# Side-chain swaps in a nanobody against a Halococcus HTH domain protein

A histidine at the end of a helix marked this site on the Hth domain-containing protein from Halococcus thailandensis. Nearby ran a short acidic strand, followed by a terminal arginine.

Target sequence: MNDERDEQSGRFKQKYDPEQILEAVREEDGGATASEVADRLDAPRRSIHTRLSQLHEHGRLGKRDVGPSVLWTVADTEER

Starting nanobody (VHH): QVQLQESGGGLVQAGGSLRLSCAVSGSTANIRATDWYRQAPGKQRELVASLSKSGGPLYADSVKGRFTITRDNAKNTVYLQMNSLKPEDTAVYYCHALLLPEGSPFVYDQYWGQGTQVTVSS

Predicted complex (target, then binder):
């Protein structure tokens, strides 16, 4: 299932907000799986995974493989 | 080293439009994303829009459908077109860049502009 919810601007707008997703990731000590973020936000896992991937592309999340799972972490930054 | 200079802020009536510009200079090759943030008085700074190196946009839900982020590579300038402005869009808008330094994939450098005030009157 593709991410049709962006097309409709529908019932998942709050759960697509980048800041809410980043905060959900921060709440999971040591990193979050897509399932954990989806559960926290009461959102479909596929939609959450798509958003996590976008945030990673934009440099807002890192990701690591841990066994069969992907852990997402909020990217570390330094101000210059 | 990257320098960011915003322009285009001002006072506008609700329902109006405004275009912000962010001139980007310096060592731009490692920019992962160029972004707009905003901060209203007494609130946390929040992401408004982000444009990845590949040109993919990402928007806060509160502005999606009304704001558009674009880049003019010839001018090294990133724009935020703001349409259908509302009083709650009133904030200082900051240009921001994330850079991934060569050989250091663990910590991104971030750079901020000075900010430009946008005030939307009812």
């Amino acid at each position: 299932m593709n991410d049709e919810r962006d097309e409709q601007s529908g019932r998942f707008k709050q759960k697509y907000d980048p800041e809410q997703i980043l905060e959900a990731v921060r709440e999971e000590d040591g990193g979050a799986t897509a399932s954990e973020v989806a559960d926290r936000l009461d959102a479909p896992r596929r939609s959450i995974h798509t958003r996590l991937s976008q945030l990673h592309e934009h440099g807002r999340l890192g990701k690591r493989d841990v066994g069969p799972s992907v852990l997402w972490t909020v990217a570390d930054t330094e101000e210059r | 080293q990257v320098q960011l200079q915003e322009s285009g802020g001002g006072l506008v009536q609700a329902g109006g439009s405004l275009r912000l510009s962010c001139a980007v200079s310096g060592s731009t090759a490692n920019i992962r994303a160029t972004d707009w943030y905003r901060q209203a008085p007494g609130k946390q700074r929040e992401l408004v829009a982000s444009l990845s190196k590949s040109g993919g946009p990402l928007y806060a839900d509160s502005v999606k459908g009304r704001f558009t982020i674009t880049r003019d590579n010839a001018k090294n300038t990133v724009y935020l077109q703001m349409n259908s402005l509302k009083p709650e869009d009133t904030a200082v808008y900051y240009c921001h860049a994330l850079l991934l330094p060569e050989g250091s994939p663990f910590v991104y450098d971030q750079y901020w502009g000075q900010g430009t005030q946008v005030t939307v009157s009812s």

Residues are numbered sequentially along each chain, not by an antibody scheme. All structures and binding outcomes here were computed, and none was measured.

At the start, that histidine, target His58, lay among binder Ala33 of CDR1 and Ser50, Ser52, Gly56 and Leu58 of CDR2. CDR3 paired its backbone with the target's from Asp76 to Arg80. Every swap was made in the best binder so far, called the parent sequence.

## Trial 1: serine 52 to arginine

Modeling suggested that, upon changing serine 52 to arginine, the binder lost affinity for the target. In CDR2, Ser52 had hydrogen-bonded to target Glu57 and rested against His58. The variant could not be placed reliably. Although arginine complements glutamate in charge, it was probably too large here.

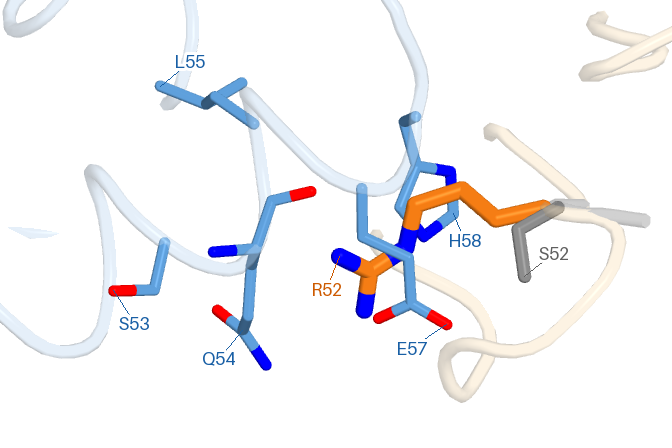
Serine 52 (gray) to arginine (orange), overlaid on the parent's pose, with target residues including Glu57 and His58 in blue. Throughout, dashed lines are the polar contacts of just the one model drawn; the description keeps to bonds found in a majority of the models.

## Trial 2: alanine 33 to histidine, glutamine 110 to aspartate

Per the model, alanine 33 to histidine with glutamine 110 to aspartate probably impaired recognition of the target. Binder Ala33 had touched target His58, while Gln110 in CDR3 had hydrogen-bonded to target Thr77. No dependable complex emerged. Crowding at His58 or added negative charge beside the acidic strand could have been responsible.

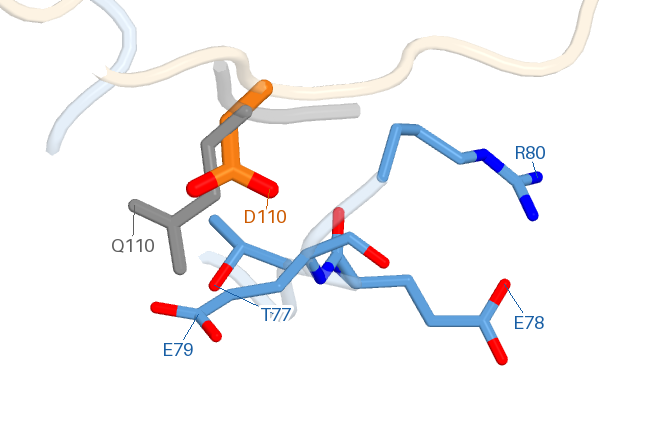
Glutamine 110 to aspartate, overlaid on the parent's pose beside target Thr77 through Arg80.

## Trial 3: aspartate 109 to glutamine

In the aspartate 109 to glutamine variant, predicted binding was weaker than in the parent sequence. Asp109 in CDR3 had formed a salt bridge with target Arg80, close to the like-charged Glu78. The swap removed the charge and lengthened the side chain, and the variant's uncertain placement did not reveal which mattered.

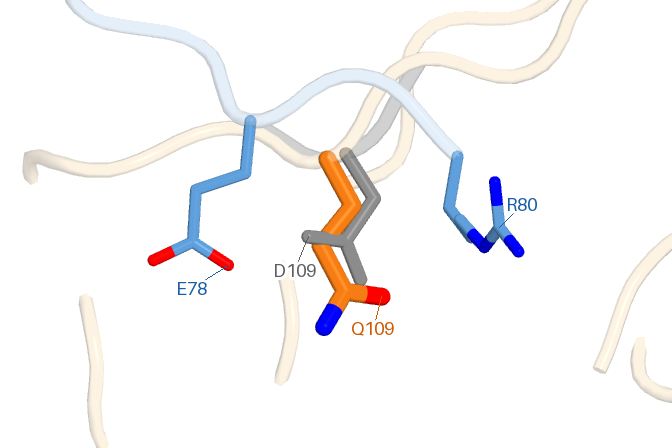
Aspartate 109 to glutamine, with target Glu78 and Arg80.

## Trial 4: serine 54 to arginine, tyrosine 59 to phenylalanine

The model output for serine 54 to arginine with tyrosine 59 to phenylalanine was impaired binding. In CDR2, Ser54 had hydrogen-bonded to target Glu57, and Tyr59 had grazed target Pro18. The variant had no convincing fit. Losing the short serine's bond was a plausible cause, though neither swap was tested alone.

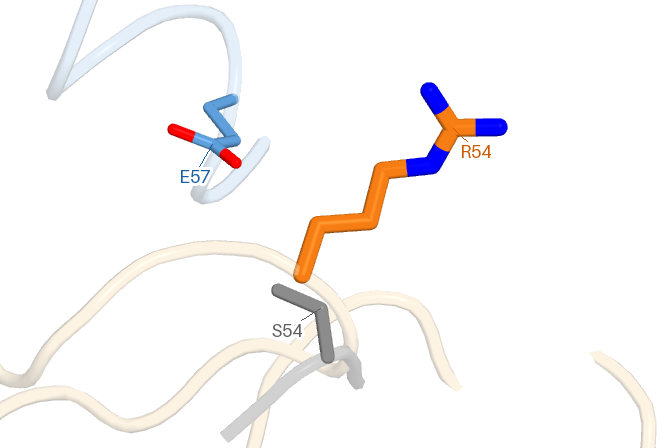
Serine 54 to arginine, with target Glu57.

## Trial 5: tyrosine 111 to aspartate

Modeling suggested that changing tyrosine 111 to aspartate cost the binder affinity. Tyr111 in CDR3 had lain against target Arg80, and the variant's contacts could not be established. A broad aromatic face may have suited that arginine better than a small acid did.

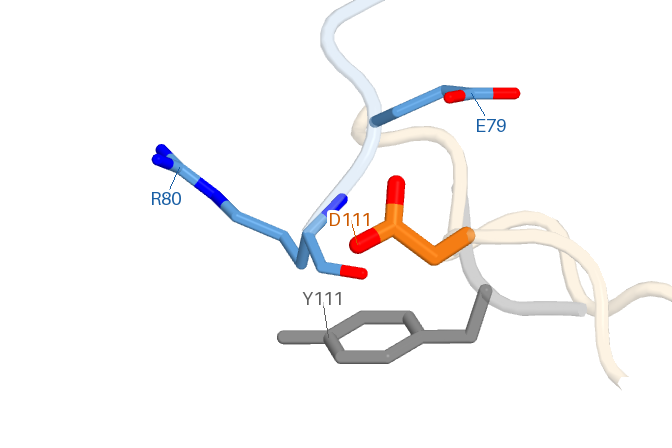
Tyrosine 111 to aspartate, superimposed on the parent's pose near target Glu79 and Arg80.

## Trial 6: serine 52 to glutamine, tyrosine 111 to threonine

Per the model, serine 52 to glutamine with tyrosine 111 to threonine probably weakened recognition. The swaps replaced the small hydroxyl group at target Glu57 and the ring at target Arg80, and left the docking unresolved. Either could have hurt, as the earlier single swaps at both positions suggested.

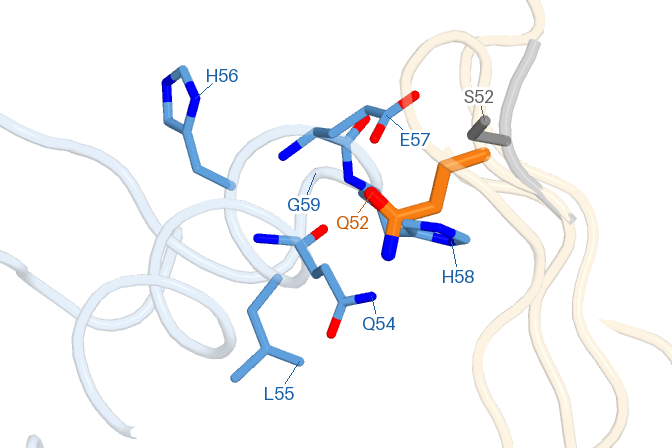
Serine 52 to glutamine, overlaid on the parent's pose beside target Gln54 through Gly59.

## Trial 7: tyrosine 108 to tryptophan

In the tyrosine 108 to tryptophan variant, the modeled association was weaker than in the parent sequence. Tyr108 in CDR3 had covered target Gly59 while its backbone paired with Asp76 and Glu78. The new arrangement was uncertain, but the larger ring may not have fitted without disturbing that pairing.

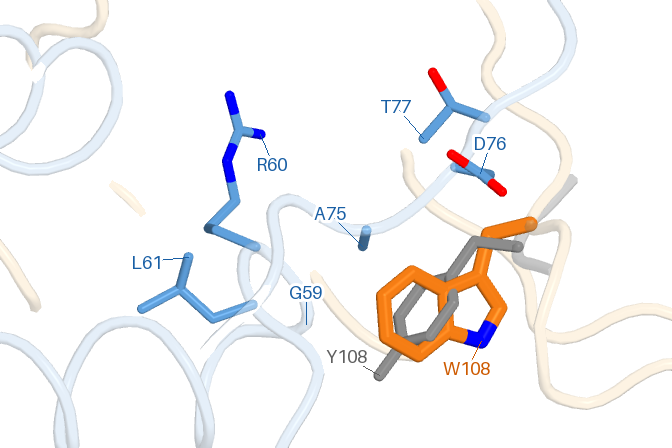
Tyrosine 108 to tryptophan, with target residues including Gly59, Ala75 and Asp76.

## Trial 8: leucine 51 to threonine

The model output for leucine 51 to threonine was poorer binding. Leu51 in CDR2 had only brushed target His58, and the variant gave no trustworthy complex, so contacts did not explain the loss. This position usually faces a nanobody's core, and leucine may have supported the loop.

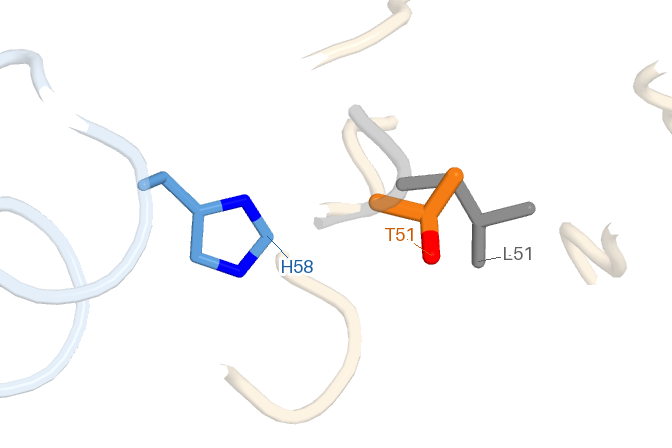
Leucine 51 to threonine, with target His58.

## Trial 9: glutamine 110 to tryptophan

Modeling suggested that, upon changing glutamine 110 to tryptophan, the binder lost affinity. Gln110 had lain against target Thr77 and Glu79, its backbone bonded to those of Glu78 and Arg80. The variant could not be positioned with confidence, perhaps because a bulky, rigid ring kept the strands apart.

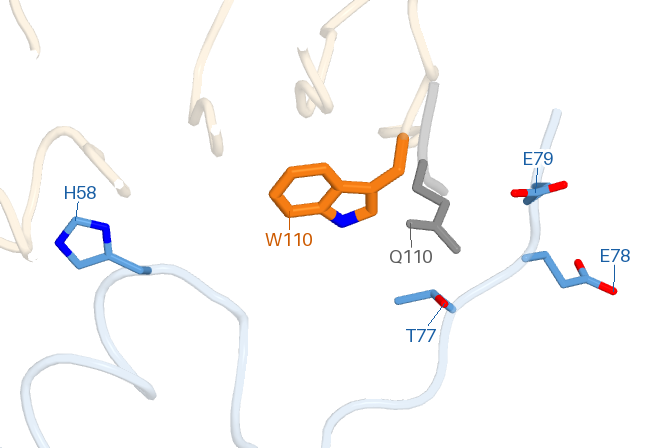
Glutamine 110 to tryptophan, overlaid on the parent's pose near target His58 and Thr77 through Glu79.

## Trial 10: tyrosine 59 to phenylalanine, valine 107 to aspartate

Per the model, tyrosine 59 to phenylalanine with valine 107 to aspartate probably impaired recognition. Binder Tyr59 had scarcely reached target Pro18, whereas Val107 in CDR3 had sat against target Asp76, Thr77 and Glu78. No reliable placement followed. Repulsion between acids seemed plausible, but the phenylalanine could not be ruled out.

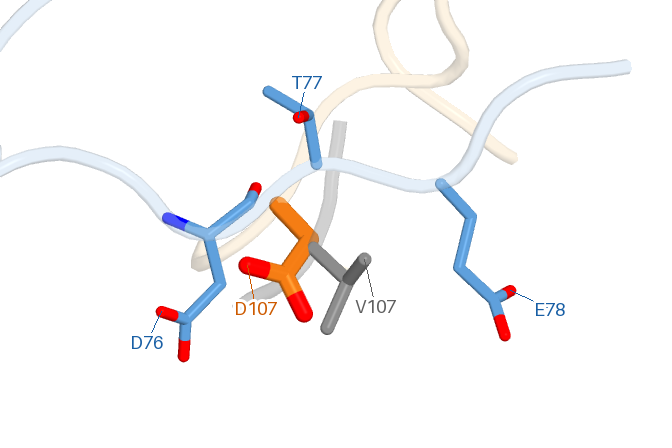
Valine 107 to aspartate, superimposed on the parent's pose beside target Asp76, Thr77 and Glu78.

## Trial 11: glycine 56 to serine

In the glycine 56 to serine variant, predicted binding was stronger than in the parent sequence. This CDR2 position made a backbone hydrogen bond to target His58 both before and after, so contacts did not explain the gain. Serine, being less flexible, may have steadied the loop. The variant became the parent sequence.

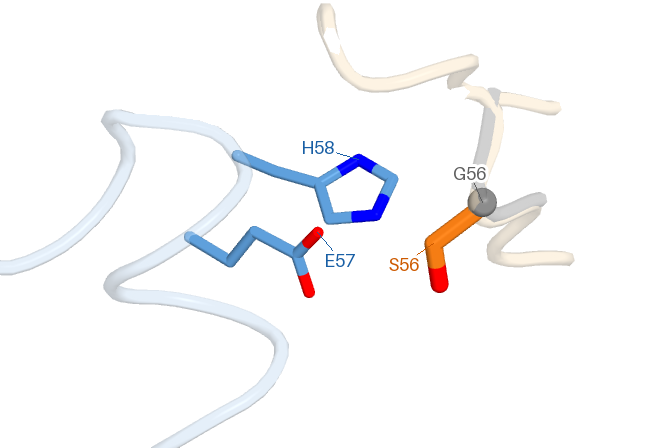
Glycine 56 to serine, with target Glu57 and His58.

## Trial 12: proline 57 to threonine

The model output for proline 57 to threonine was essentially unaltered binding. Pro57 in CDR2 had skimmed target Gln54 and His58. Thr57 bonded to Gln54 through its backbone, and binder Ser56 gained hydrogen bonds to both target residues. However, binder Leu58 lost contact with target Pro18, and binder Asp61 lost its bond to the backbone of target Asp17. The changes may have canceled out, and proline stayed.

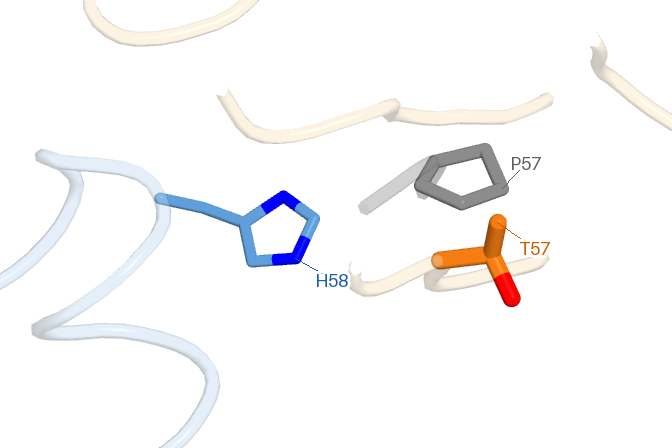
Proline 57 to threonine, with target His58.

## Trial 13: glutamine 110 to alanine

Modeling suggested that, upon changing glutamine 110 to alanine, the binder gained a great deal of affinity. Ala110 gave up the hydrogen bond to target Thr77 but still touched Glu79 and kept the backbone bonds with Glu78 and Arg80. Elsewhere, binder Arg32 no longer leaned on target Gly59. Given the result with tryptophan, a small side chain probably let the strands pair more comfortably. Ala110 joined Ser56 in the parent sequence.

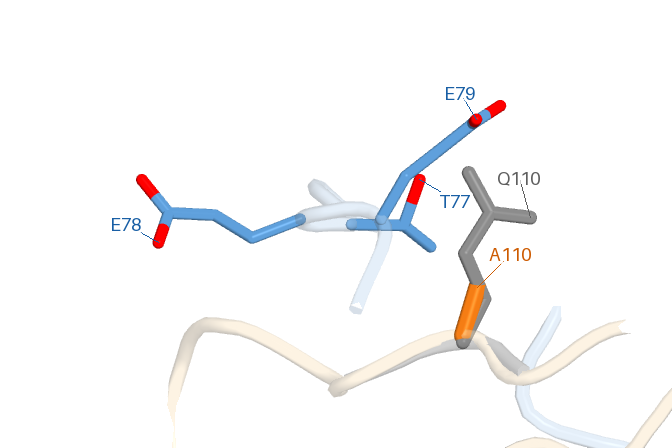
Glutamine 110 to alanine, with target Thr77, Glu78 and Glu79.

## Trial 14: lysine 53 to serine, phenylalanine 106 to asparagine

Per the model, lysine 53 to serine with phenylalanine 106 to asparagine probably enhanced recognition. Neither residue at position 53 in CDR2 held a lasting target contact, and both at position 106 in CDR3 only grazed target Asp76. Binder Asp61 lost contact with target Gln14. None of this explained the gain or singled out either swap. Both were carried forward.

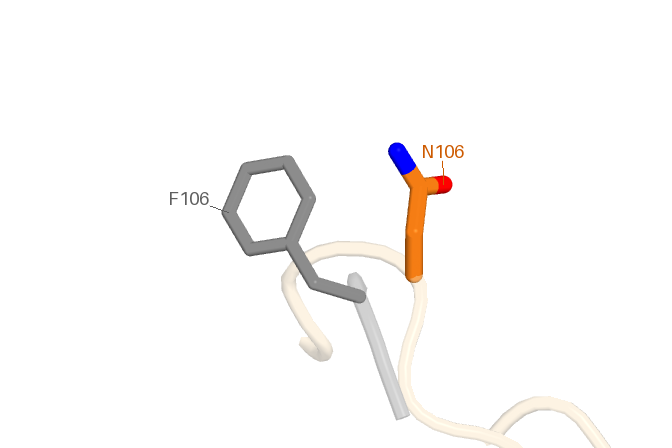
Phenylalanine 106 to asparagine, with no target residue near enough to be drawn.

## Trial 15: alanine 29 to serine, alanine 33 to serine

In the variant combining alanine 29 to serine and alanine 33 to serine, predicted binding was about as strong as in the parent sequence. Within CDR1, position 29 still made no steady contact. Ser33 stayed against target His58 and added hydrogen bonds to its backbone and to target Arg60, which may merely have replaced bonds to water. Neither swap was kept.

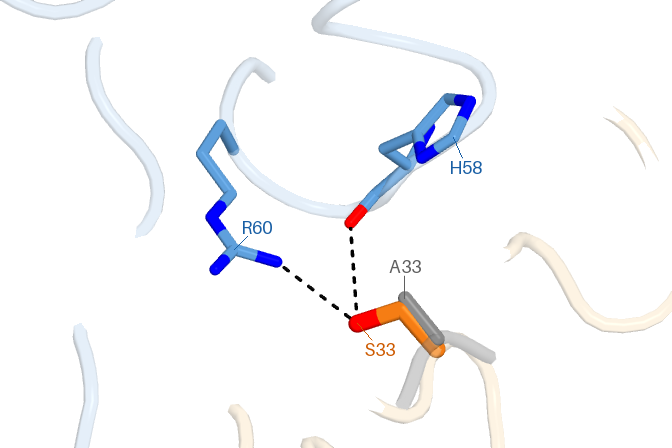
Alanine 33 to serine, with target His58 and Arg60.

## Trial 16: aspartate 109 to asparagine

The model output for aspartate 109 to asparagine was roughly unchanged binding. A hydrogen bond replaced the salt bridge to target Arg80, and the side chains stayed in contact. The charge thus seemed dispensable, and glutamine may have suffered from its length, although it was tested in an earlier parent sequence. Aspartate was retained.

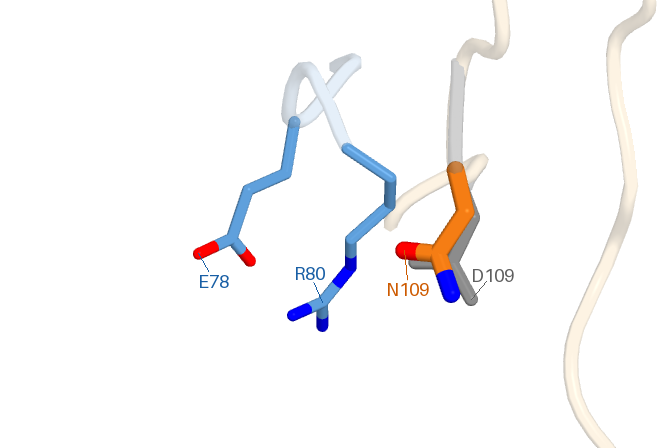
Aspartate 109 to asparagine, with target Glu78 and Arg80.

## Trial 17: valine 107 to threonine, aspartate 109 to asparagine

Modeling suggested that, with valine 107 to threonine and aspartate 109 to asparagine, the binder retained about the same affinity. Thr107 kept valine's contacts with target Asp76 and Thr77 and also reached Glu78, while Asn109 again hydrogen-bonded to target Arg80. Both swaps preserved side-chain shape, which probably explained the tolerance. Neither was adopted.

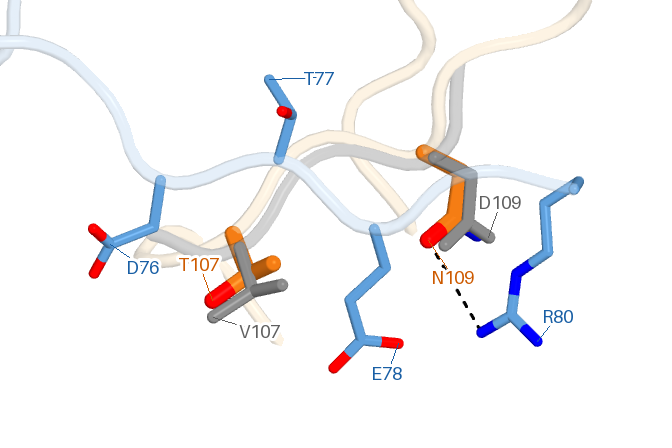
Valine 107 to threonine and aspartate 109 to asparagine, with target Asp76, Thr77, Glu78 and Arg80.

## Trial 18: serine 56 to tyrosine, leucine 58 to arginine

Per the model, serine 56 to tyrosine with leucine 58 to arginine probably impaired recognition severely. In CDR2, the Ser56 backbone had bonded to target His58, and binder Leu58 had nestled among target Pro18, Gln54 and His58. No credible complex was found. Added bulk, a charge in place of a hydrophobic contact, or both may have disrupted this patch. The parent sequence stood.

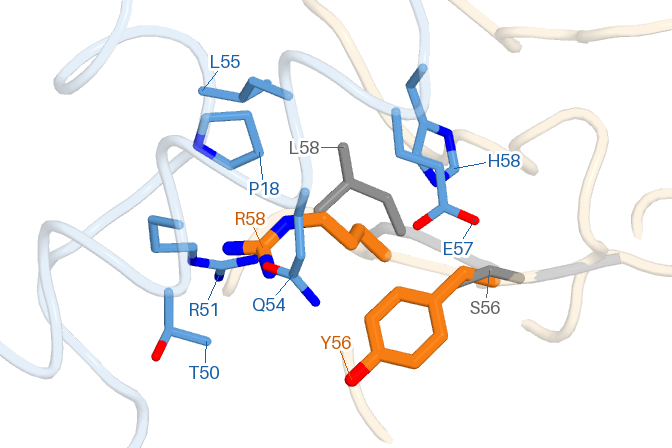
Serine 56 to tyrosine and leucine 58 to arginine, overlaid on the parent's pose near target residues including Pro18, Gln54 and His58.

## The resulting design

The best design carried lysine 53 to serine, glycine 56 to serine, phenylalanine 106 to asparagine and glutamine 110 to alanine. Its predicted binding was far better than the starting nanobody's, although confidence in the modeled interface was only moderate.

Final sequence: QVQLQESGGGLVQAGGSLRLSCAVSGSTANIRATDWYRQAPGKQRELVASLSSSGSPLYADSVKGRFTITRDNAKNTVYLQMNSLKPEDTAVYYCHALLLPEGSPNVYDAYWGQGTQVTVSS

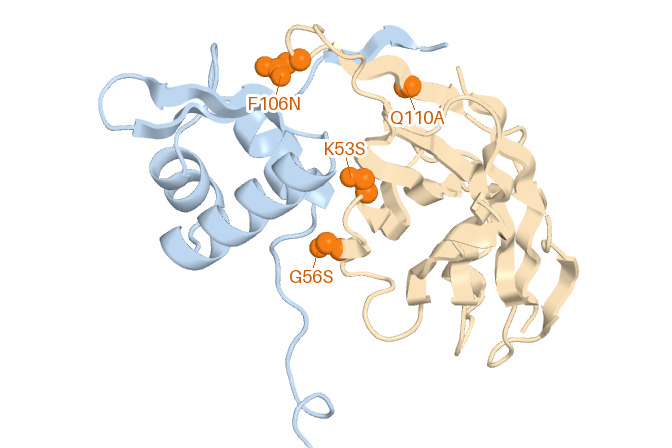
The whole final complex, with the target in pale blue, the binder in pale orange and the changed side chains as orange spheres.

## What this target wants from a binder

Around target Glu57 and His58, the predictions favored small binder side chains: hydrogen-bonding serines at 50, 52 and 54, serine over glycine at 56, and alanine or serine at 33. Binder Leu58 supplied hydrophobic contact, and leucine was preferred to threonine at 51. Binder Asp35 and Tyr37 engaged target Arg60, and binder Asp61 paired with target Arg51, but these positions were never varied.

Along target Asp76 to Arg80, the predictions favored backbone pairing through binder Tyr108 and Ala110, with that alanine giving the largest gain. Valine or threonine suited position 107, while aspartate or asparagine at 109 and tyrosine at 111 accommodated target Arg80. Ser53 and Asn106 were favored as a pair, for reasons the contacts did not show.

The predictions argued against arginine at 52, tryptophan at 108 or 110, glutamine at 109 and aspartate at 111. Paired swaps also cautioned, less firmly, against more bulk around target His58 and new acids facing the acidic strand. Extra hydrogen bonds did not by themselves improve predicted binding, and fitting the available space appeared to matter more.